Mutating an antibody Fv against a Tsi6 domain-containing protein

The starting design was an antibody Fv that lay across the helices of a Tsi6 domain-containing protein from Bacteroidota. All structures and binding changes here were predicted computationally, and none was confirmed by measurement.

Target: MTNTENLRNACEAASQVFAKINKGRYIDLQSKLEYCIGSYDHDKNPVGLYEFGEVAVMELKAFKEQNPRKVNKKIIEDLEKSLKS

Starting design: VH: QVQLVQSGAEVKKPGASVKVSCRASGYIVFRARISWVRQAPGQGLEWMGWIMPGAGKIDYSQKLQGRVTMTTDTSTNTVYMELRTLQSDDTAVYYCARMPKWDVVIETPAQKSVWGQGTTVTVSS VL: DVVMTQSPLSLPVTLGQPASISCRSSQSLLDPFGDISLNWFQQGPGQSPRRLIYKASNRASGVPDRFSGSGSGTDFTLKISRVEAEDVGVYYCMQKAHSPYTFGGGTKVEIK

Structure prediction before any mutation:
Amino acid sequence: MTNTENLRNACEAASQVFAKINKGRYIDLQSKLEYCIGSYDHDKNPVGLYEFGEVAVMELKAFKEQNPRKVNKKIIEDLEKSLKS
Amino acid sequence: QVQLVQSGAEVKKPGASVKVSCRASGYIVFRARISWVRQAPGQGLEWMGWIMPGAGKIDYSQKLQGRVTMTTDTSTNTVYMELRTLQSDDTAVYYCARMPKWDVVIETPAQKSVWGQGTTVTVSS
Amino acid sequence: DVVMTQSPLSLPVTLGQPASISCRSSQSLLDPFGDISLNWFQQGPGQSPRRLIYKASNRASGVPDRFSGSGSGTDFTLKISRVEAEDVGVYYCMQKAHSPYTFGGGTKVEIK
């Protein structure tokens, strides 16, 4: 059973990282995550969180590889865990 | 990297059912939105529906009118499509595909469209 | 259901020459983000489809830059600036803005 509230919170943490980057494709991704967080908060439908959460994991890992101090490892770990359950 | 490998060809009689498997490798199917698309001989592509196992959500094409069931087995990283009450016009190649609903500005590996090799289902008396 | 109308149905092209394929939708393809949910796929002989274009004009990863998409509202175009032998096959537009997702009837591109 997936804990979608944990997924929502992990997506919010990812969104905050992308907001700090604040450039290029991360602006687009951050905006889509925020939309999906708001949608989930309204009707508890997590489909957008799952789809953009997968994108967020890949983007956070790639960004952290080049910027290791700018992404807390726990943010990636929490998001991955939420997507698996 | 990501591959979708489908079960082999099937020959069925009218009124029977078929269950086609789609095993993912290089990706966890639980996280994905997997569509099923079919193509009758010499015809175009027809979307049948999608399943998103992690979200517990499914959308079926109304044309199939409750004849289709999509399921997942997370232990084998496999999704299934079962089509019941087969008719001769269900003869087609059936594809599974990772097909995100929404896109980002730059396609990431998680957003890349990936298709299975197709499964030929022949319905004949 | 959203009807996707492609033209032409058959498009014989000389190697090295441009090709243009039209797709019209029966209703708007805008999604909640303001993106156009219009895709183009290519299916080579005996092959599974592959995505060429998403969001009407974005090339998918690994797609050569001779492919381009354009359009807005309900009218869309796929262009190949200089057709190569590997471009043969059937091209489909597809919308995923509305359930059910629907494809155009296809355009068969072949070298003459």
């Amino acid at each position: 059973m997936t804990n979608t509230e944990n997924l929502r919170n992990a997506c919010e943490a990812a969104s905050q990282v992308f907001a700090k980057i604040n450039k290029g494709r991360y602006i687009d991704l951050q905006s889509k995550l925020e939309y999906c967080i708001g949608s989930y908060d309204h009707d508890k439908n997590p489909v957008g969180l799952y789809e953009f959460g997968e994108v967020a994991v890949m983007e956070l890992k790639a960004f952290k590889e080049q910027n290791p101090r700018k992404v807390n490892k726990k943010i990636i770990e929490d998001l991955e865990k939420s997507l698996k359950s | 990297q990501v591959q979708l490998v489908q079960s082999g060809a099937e020959v069925k009689k009218p009124g029977a059912s078929v269950k086609v498997s789609c095993r993912a490798s290089g990706y966890i199917v639980f996280r994905a939105r997997i569509s099923w698309v079919r193509q009758a001989p010499g015809q175009g592509l027809e979307w049948m529906g999608w399943i998103m196992p992690g979200a517990g959500k499914i959308d079926y094409s109304q044309k199939l009118q409750g004849r289709v069931t999509m399921t997942t087995d997370t232990s084998t990283n496999t999704v299934y499509m079962e089509l019941r009450t087969l008719q001769s016009d269900d003869t087609a190649v059936y594809y599974c595909a990772r097909m995100p609903k929404w896109d980002v500005v730059i396609e990431t590996p998680a957003q890349k469209s990936v298709w299975g090799q197709g499964t030929t289902v022949t319905v004949s008396s | 259901d959203v009807v996707m109308t492609q033209s032409p149905l058959s498009l014989p092209v000389t190697l090295g020459q441009p090709a243009s394929i039209s797709c019209r939708s029966s209703q708007s393809l805008l999604d909640p983000f303001g993106d156009i949910s219009l895709n183009w796929f290519q299916q080579g002989p005996g092959q599974s489809p592959r995505r060429l274009i998403y969001k009407a004009s974005n090339r998918a990863s690994g797609v050569p830059d001779r492919f381009s998409g354009s359009g807005s509202g309900t009218d869309f175009t796929l262009k190949i600036s200089r057709v190569e032998a590997e471009d043969v096959g059937v091209y489909y537009c597809m919308q995923k803005a509305h359930s059910p997702y629907t494809f155009g009837g296809g355009t068969k591109v072949e070298i003459k």

Numbering is sequential along each chain. H: and L: mark the binder's heavy and light chains, and unprefixed residues belong to the target.

CDR-H3 stretched from Arg25 and Asp28 across Phe52 and Val55 to Met58. CDR-H1 met the acidic Glu51 and Glu54, CDR-H2 covered Val47 and Tyr50, and CDR-L1 rested on Lys32 and Tyr35. Each step mutated the parent sequence, meaning the best design so far, and was judged against it.

Step 1 combined H:p.Arg33Lys, H:p.Ala55Tyr and L:p.Phe33Gln. H:Arg33 had formed a salt bridge with Glu51, H:Ala55 had touched Val47 and Tyr50, and L:Phe33 had lain against Lys32, Tyr35 and Phe52. Predicted affinity fell sharply. No reliable pose emerged, though crowding at H:55 and losing the light-chain ring were plausible causes.

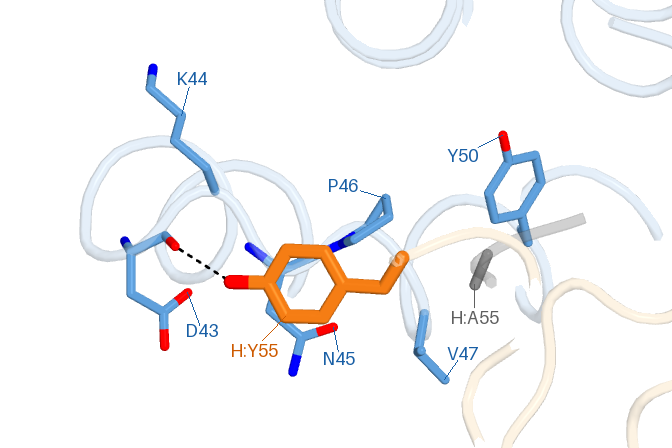
H:p.Ala55Tyr near Val47 and Tyr50, with the old side chain gray, the new one orange and the target's residues blue. In every panel, a dashed line is a polar contact in that particular model; the text goes by what most predictions agree on, which may be fewer bonds.

Step 2 introduced H:p.Ile28Tyr, H:p.Lys57Pro and L:p.Phe33Trp. H:Ile28 had lacked a steady partner, H:Lys57 had touched Val47, and L:Phe33 had occupied its aromatic patch. Binding-wise, the variant was predicted to be severely impaired. Its placement was uncertain, so keeping a ring at L:33 had not sufficed in this combination.

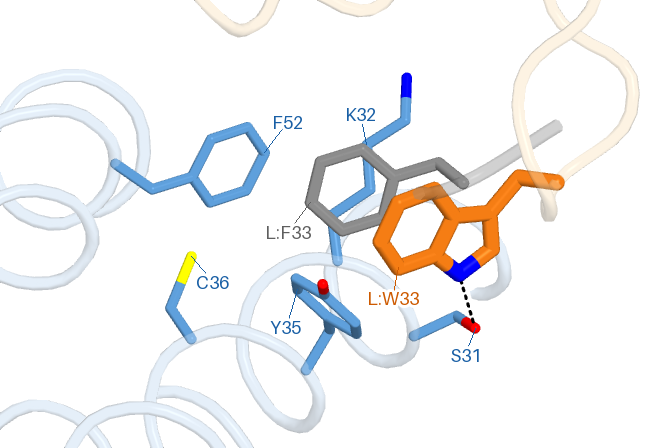
L:p.Phe33Trp near Lys32, Tyr35 and Phe52.

Step 3 made H:p.Arg33Tyr, H:p.Met52Val and H:p.Trp102Arg. Beside the H:Arg33 bridge, H:Met52 had contacted Val47, Tyr50 and Glu51, and H:Trp102 had covered Val47, Gly48 and Phe52. Carrying these mutations, the binder was much weaker in modelled binding. It found no dependable pose, perhaps because arginine poorly replaced a broad ring on a nonpolar surface.

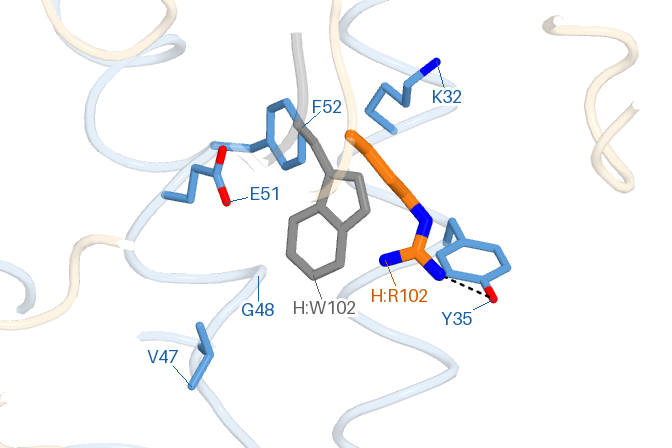
H:p.Trp102Arg near Val47, Gly48 and Phe52.

Step 4 tried H:p.Ile28Val, H:p.Asp103Tyr and H:p.Pro109Ala. H:Ile28 had been free of steady contacts, H:Asp103 had made a backbone hydrogen bond with Lys32, and H:Pro109 had leaned on Met58. Computed binding was far worse than the parent's. The pose was unresolved, and the two CDR-H3 mutations may have disturbed that loop's shape.

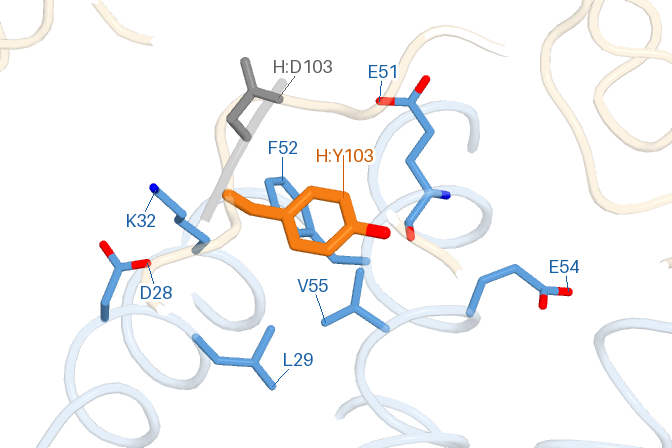
H:p.Asp103Tyr near Asp28, Lys32 and Phe52, overlaid on the parent's pose.

Step 5 brought H:p.Arg31Pro, H:p.Met52Leu and H:p.Val105Pro. H:Arg31 had bridged to Glu54 and touched Leu83 and the like-charged Lys84. H:Met52 had sat over Val47, Tyr50 and Glu51, and H:Val105 had met Asp28 through packing and a backbone hydrogen bond. In the model, this looked like a much worse binder, with no trustworthy pose. Proline has no backbone NH, which possibly mattered at H:105.

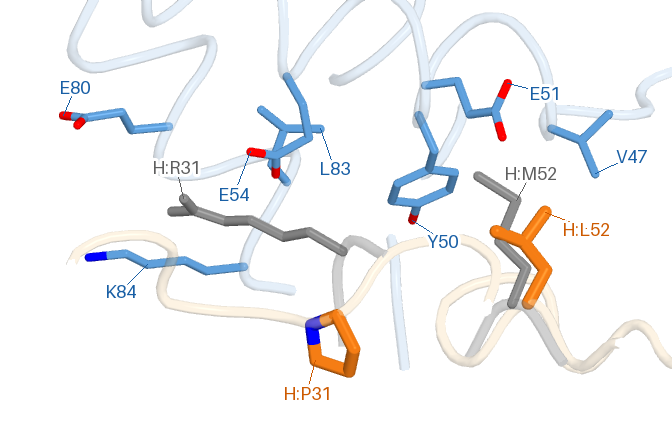
H:p.Arg31Pro and H:p.Met52Leu near Val47, Tyr50 and Glu54, overlaid on the parent's pose.

Step 6 joined H:p.Pro100Arg, H:p.Gln111Leu and L:p.Asp35Glu. H:Pro100 had grazed Glu51, H:Gln111 had touched Val55, and L:Asp35 had paired with Lys32. Predicted engagement with the target intensified, and this became the parent sequence. H:Arg100 formed a salt bridge and a hydrogen bond with Glu51, H:Leu111 packed against Glu54 and Val55, and H:Arg98 gained a bridge to Glu54. L:Glu35 kept Lys32 but approached the like-charged Asp28. Better charge pairing and nonpolar packing probably outweighed the contacts lost elsewhere in CDR-H3.

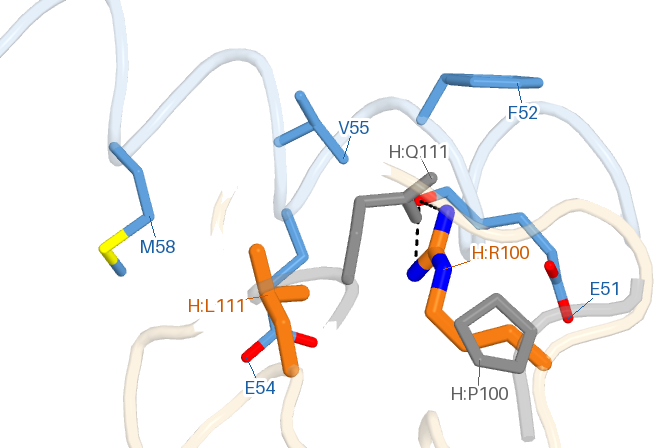
H:p.Pro100Arg and H:p.Gln111Leu near Glu51, Glu54 and Val55.

Step 7 made H:p.Ile106Lys, L:p.Pro32Trp and L:p.Phe33Val. H:Ile106 had touched Glu59, while both light-chain residues had pressed on Tyr35, with L:Phe33 also reaching Lys32 and Phe52. Predicted affinity dropped steeply. No credible pose remained, as in the earlier steps that replaced L:Phe33, suggesting that its particular shape mattered.

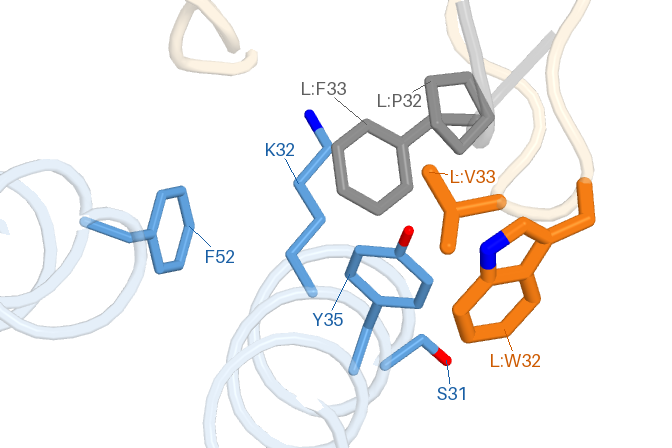
L:p.Phe33Val and L:p.Pro32Trp near Lys32, Tyr35 and Phe52.

Step 8 combined H:p.Ile28His, H:p.Arg98Pro and H:p.Leu111Thr. H:Ile28 had brushed Lys84, H:Arg98 had bridged to Glu54, and H:Leu111 had covered Glu54 and Val55. Modelled binding was badly impaired. None of the new residues held a steady contact, and H:Arg100 lost its bridge to Glu51. Giving up both charge pairing and packing probably explained the decline.

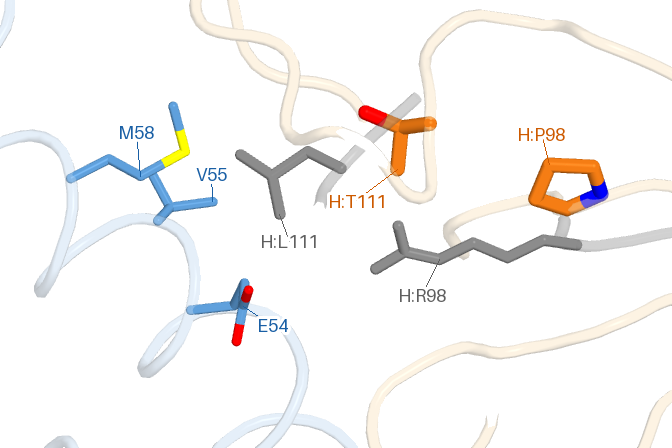
H:p.Leu111Thr and H:p.Arg98Pro near Glu54, Val55 and Met58.

Step 9 introduced H:p.Arg33His, H:p.Met52Arg and H:p.Thr108Met. The old residues had, respectively, bridged to Glu51, covered Val47 and Tyr50, and touched Met58. With these mutations, the binder was predicted to be weaker than its parent. H:His33 hydrogen-bonded to Glu51 and H:Met108 reached Met58 and Glu59, but H:Arg52 only skimmed Tyr50. Its neighbors H:Ala55 and H:Lys57 also left Val47, suggesting that a charge at H:52 suited this nonpolar spot poorly.

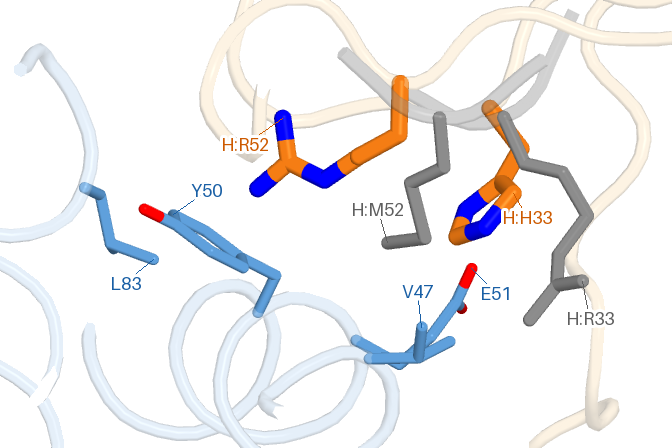
H:p.Met52Arg and H:p.Arg33His near Val47, Tyr50 and Glu51.

Step 10 tried H:p.Arg31Pro, H:p.Ile58Thr and H:p.Ile106Tyr. H:Arg31 had bridged to Glu54 and touched Tyr50 and Leu83, H:Ile58 had lacked a steady partner, and H:Ile106 had met Glu59. Computed binding was far better than the parent's, and the variant took its place. The pose shifted. H:Tyr106 lay against Arg25, H:Thr58 stayed unengaged, and H:Pro31 only grazed Glu54, but H:Ile28, H:Val29 and H:Ala32 gained Lys61, Val57 and Glu54, respectively. This reseating of CDR-H1 may have helped, although no single mutation could be credited. The same proline had appeared in step 5, so its value probably depended on context.

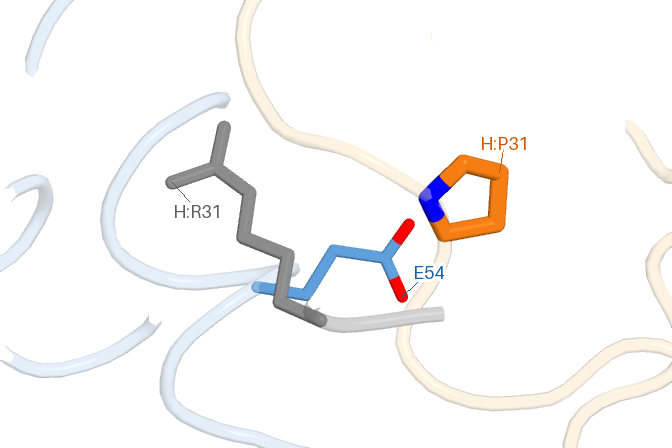
H:p.Arg31Pro near Glu54, with the old binder overlaid on the new pose.

Step 11 brought H:p.Phe30Tyr, H:p.Trp102Tyr and H:p.Val105Pro. H:Phe30 had brushed Glu54, H:Trp102 had spanned Val47, Glu51 and Phe52, and H:Val105 had touched Arg25 and Asp28. The prediction pointed to a much worse binder. H:Tyr30 reached Lys84. H:Tyr102 kept Phe52 and a backbone hydrogen bond with Glu51 but lost Val47, and H:Pro105 scarcely met Asp28. Thinner CDR-H3 packing was the likely cost.

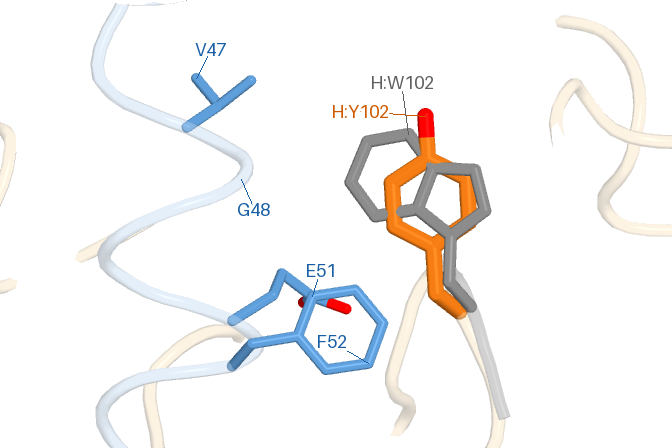
H:p.Trp102Tyr near Val47, Glu51 and Phe52.

Step 12 made H:p.Phe30Tyr, H:p.Arg33Val and H:p.Ala55Val. The old residues had, respectively, grazed Glu54, bridged to Glu51 and rested on Tyr50. Modelled engagement faded greatly. H:Tyr30 had no steady partner, H:Val33 only brushed Val47 and Glu51, and H:Val55 touched Pro46 and Tyr50. The CDR-H1 contacts gained in step 10 vanished, possibly because added bulk at H:55 displaced the binder.

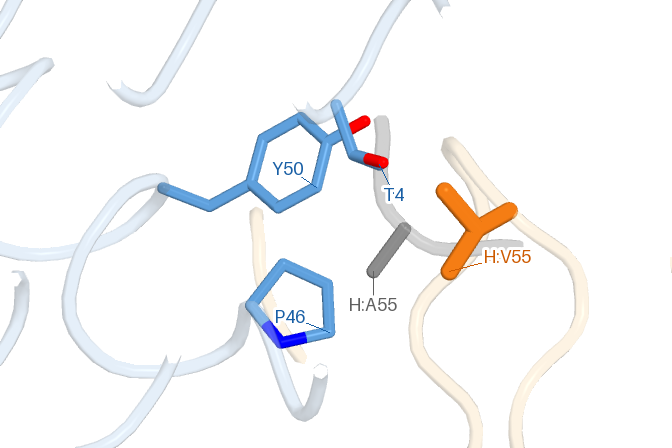
H:p.Ala55Val near Pro46 and Tyr50.

Step 13 paired H:p.Phe30Tyr and H:p.Arg33Val with H:p.Met52Leu, at a position that had touched Val47. Predicted affinity stayed about the same, and the parent was retained. H:Tyr30 met Lys84, H:Val33 made a backbone hydrogen bond with Glu51, and H:Leu52 covered Pro46, Val47 and Tyr50. That broader packing may have offset the lost salt bridge and the same lost CDR-H1 contacts. The contrast with step 12 implied that valine at H:55 hurt, leucine at H:52 helped, or both.

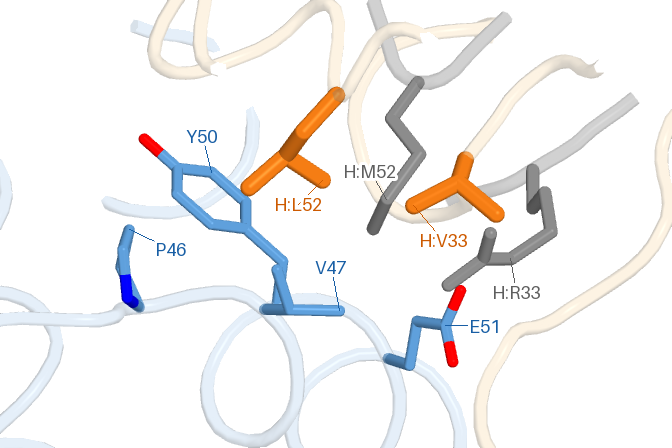
H:p.Met52Leu and H:p.Arg33Val near Pro46, Val47, Tyr50 and Glu51.

Step 14 combined H:p.Phe30Tyr, H:p.Ala55Val and H:p.Trp102Tyr, replacing residues that had brushed Glu54, rested on Tyr50 and spanned Val47, Glu51 and Phe52. Binding-wise, the variant was computed to be heavily impaired. H:Tyr30 was unengaged and H:Tyr102 kept only Phe52. H:Val55 still touched Tyr50, but H:Gly54 lost its backbone hydrogen bond there. A smaller ring and a crowded CDR-H2 may both have contributed.

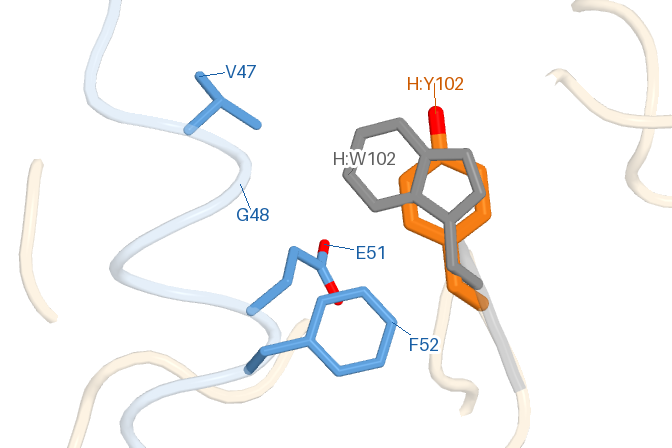
H:p.Trp102Tyr near Val47, Gly48, Glu51 and Phe52.

Step 15 joined H:p.Phe30Tyr and H:p.Ala55Val, beside Glu54 and Tyr50, with L:p.Ser37Ala, at a site without steady contacts. Carrying these, the binder was far weaker in predicted binding. H:Tyr30 reached Lys84, H:Val55 stayed on Tyr50, and L:Ala37 remained unengaged. The H:Gly54 hydrogen bond disappeared again, as did packing on Lys61 and Glu54. With H:Tyr30 tolerated in step 13, the branched valine was the likeliest cause.

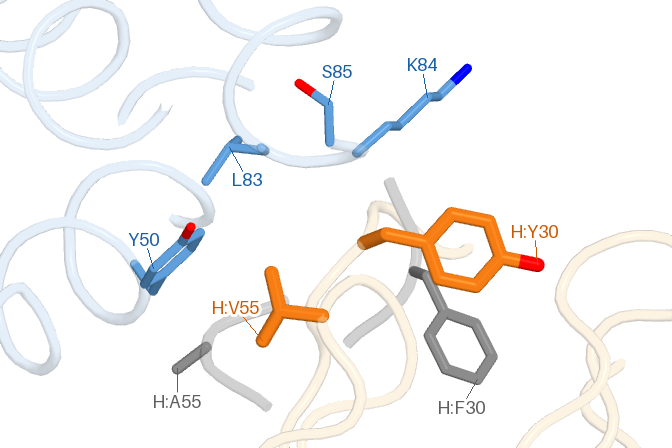
H:p.Phe30Tyr and H:p.Ala55Val near Tyr50 and Lys84.

Step 16 introduced H:p.Val29Phe, H:p.Ala32Ile and H:p.Arg100Phe. H:Val29 had touched Val57, H:Ala32 had met Glu54 through packing and a backbone hydrogen bond, and H:Arg100 had by then bridged to Glu54. Expected binding was far worse than the parent's. No convincing pose emerged, plausibly because the mutations crowded Glu54 while removing one of its charged partners.

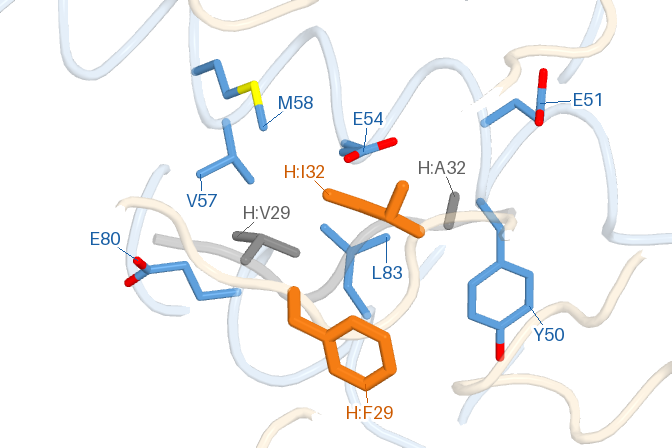
H:p.Val29Phe and H:p.Ala32Ile near Glu54 and Val57, overlaid on the parent's pose.

The best design was the step 10 variant, which had a confidently modelled interface and was predicted to bind far better than the start. It carried H:p.Pro100Arg, H:p.Gln111Leu and L:p.Asp35Glu from step 6, plus H:p.Arg31Pro, H:p.Ile58Thr and H:p.Ile106Tyr.

Final design: VH: QVQLVQSGAEVKKPGASVKVSCRASGYIVFPARISWVRQAPGQGLEWMGWIMPGAGKTDYSQKLQGRVTMTTDTSTNTVYMELRTLQSDDTAVYYCARMRKWDVVYETPALKSVWGQGTTVTVSS VL: DVVMTQSPLSLPVTLGQPASISCRSSQSLLDPFGEISLNWFQQGPGQSPRRLIYKASNRASGVPDRFSGSGSGTDFTLKISRVEAEDVGVYYCMQKAHSPYTFGGGTKVEIK

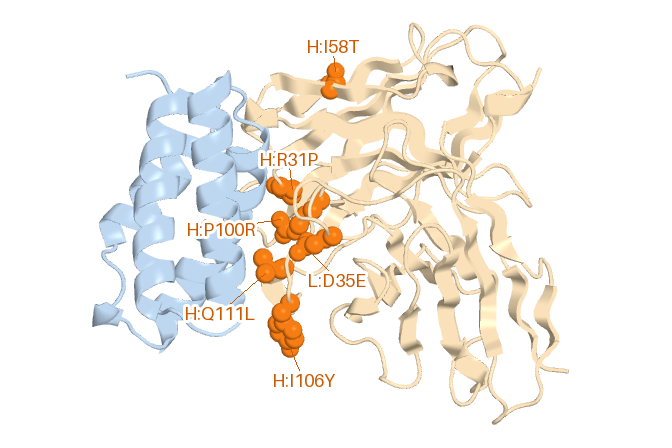
The final complex, with the target pale blue, the binder pale orange and the side chains that differ from the start as orange spheres.

Since mutations always came in groups, each positional preference remained an inference. The predictions favored positive charge facing Glu51 and Glu54, chiefly arginines at H:98 and H:100, with H:Arg33 replaceable in one combination. Around those charges they favored nonpolar packing: tryptophan at H:102 over Val47 and Phe52, leucine at H:111 on Val55 and Met58, methionine or leucine at H:52 on Val47, and phenylalanine at L:33 against Lys32, Tyr35 and Phe52. The best design also offered an acid at L:35 to Lys32, tyrosine at H:106 to Arg25, and a compact CDR-H1 containing H:Pro31 and H:Ala32 to the helix bearing Glu54. The predictions disfavored combinations that enlarged H:Ala55 beside Tyr50, put arginine at H:52, placed proline at H:98 or H:105, or replaced H:Trp102 or L:Phe33.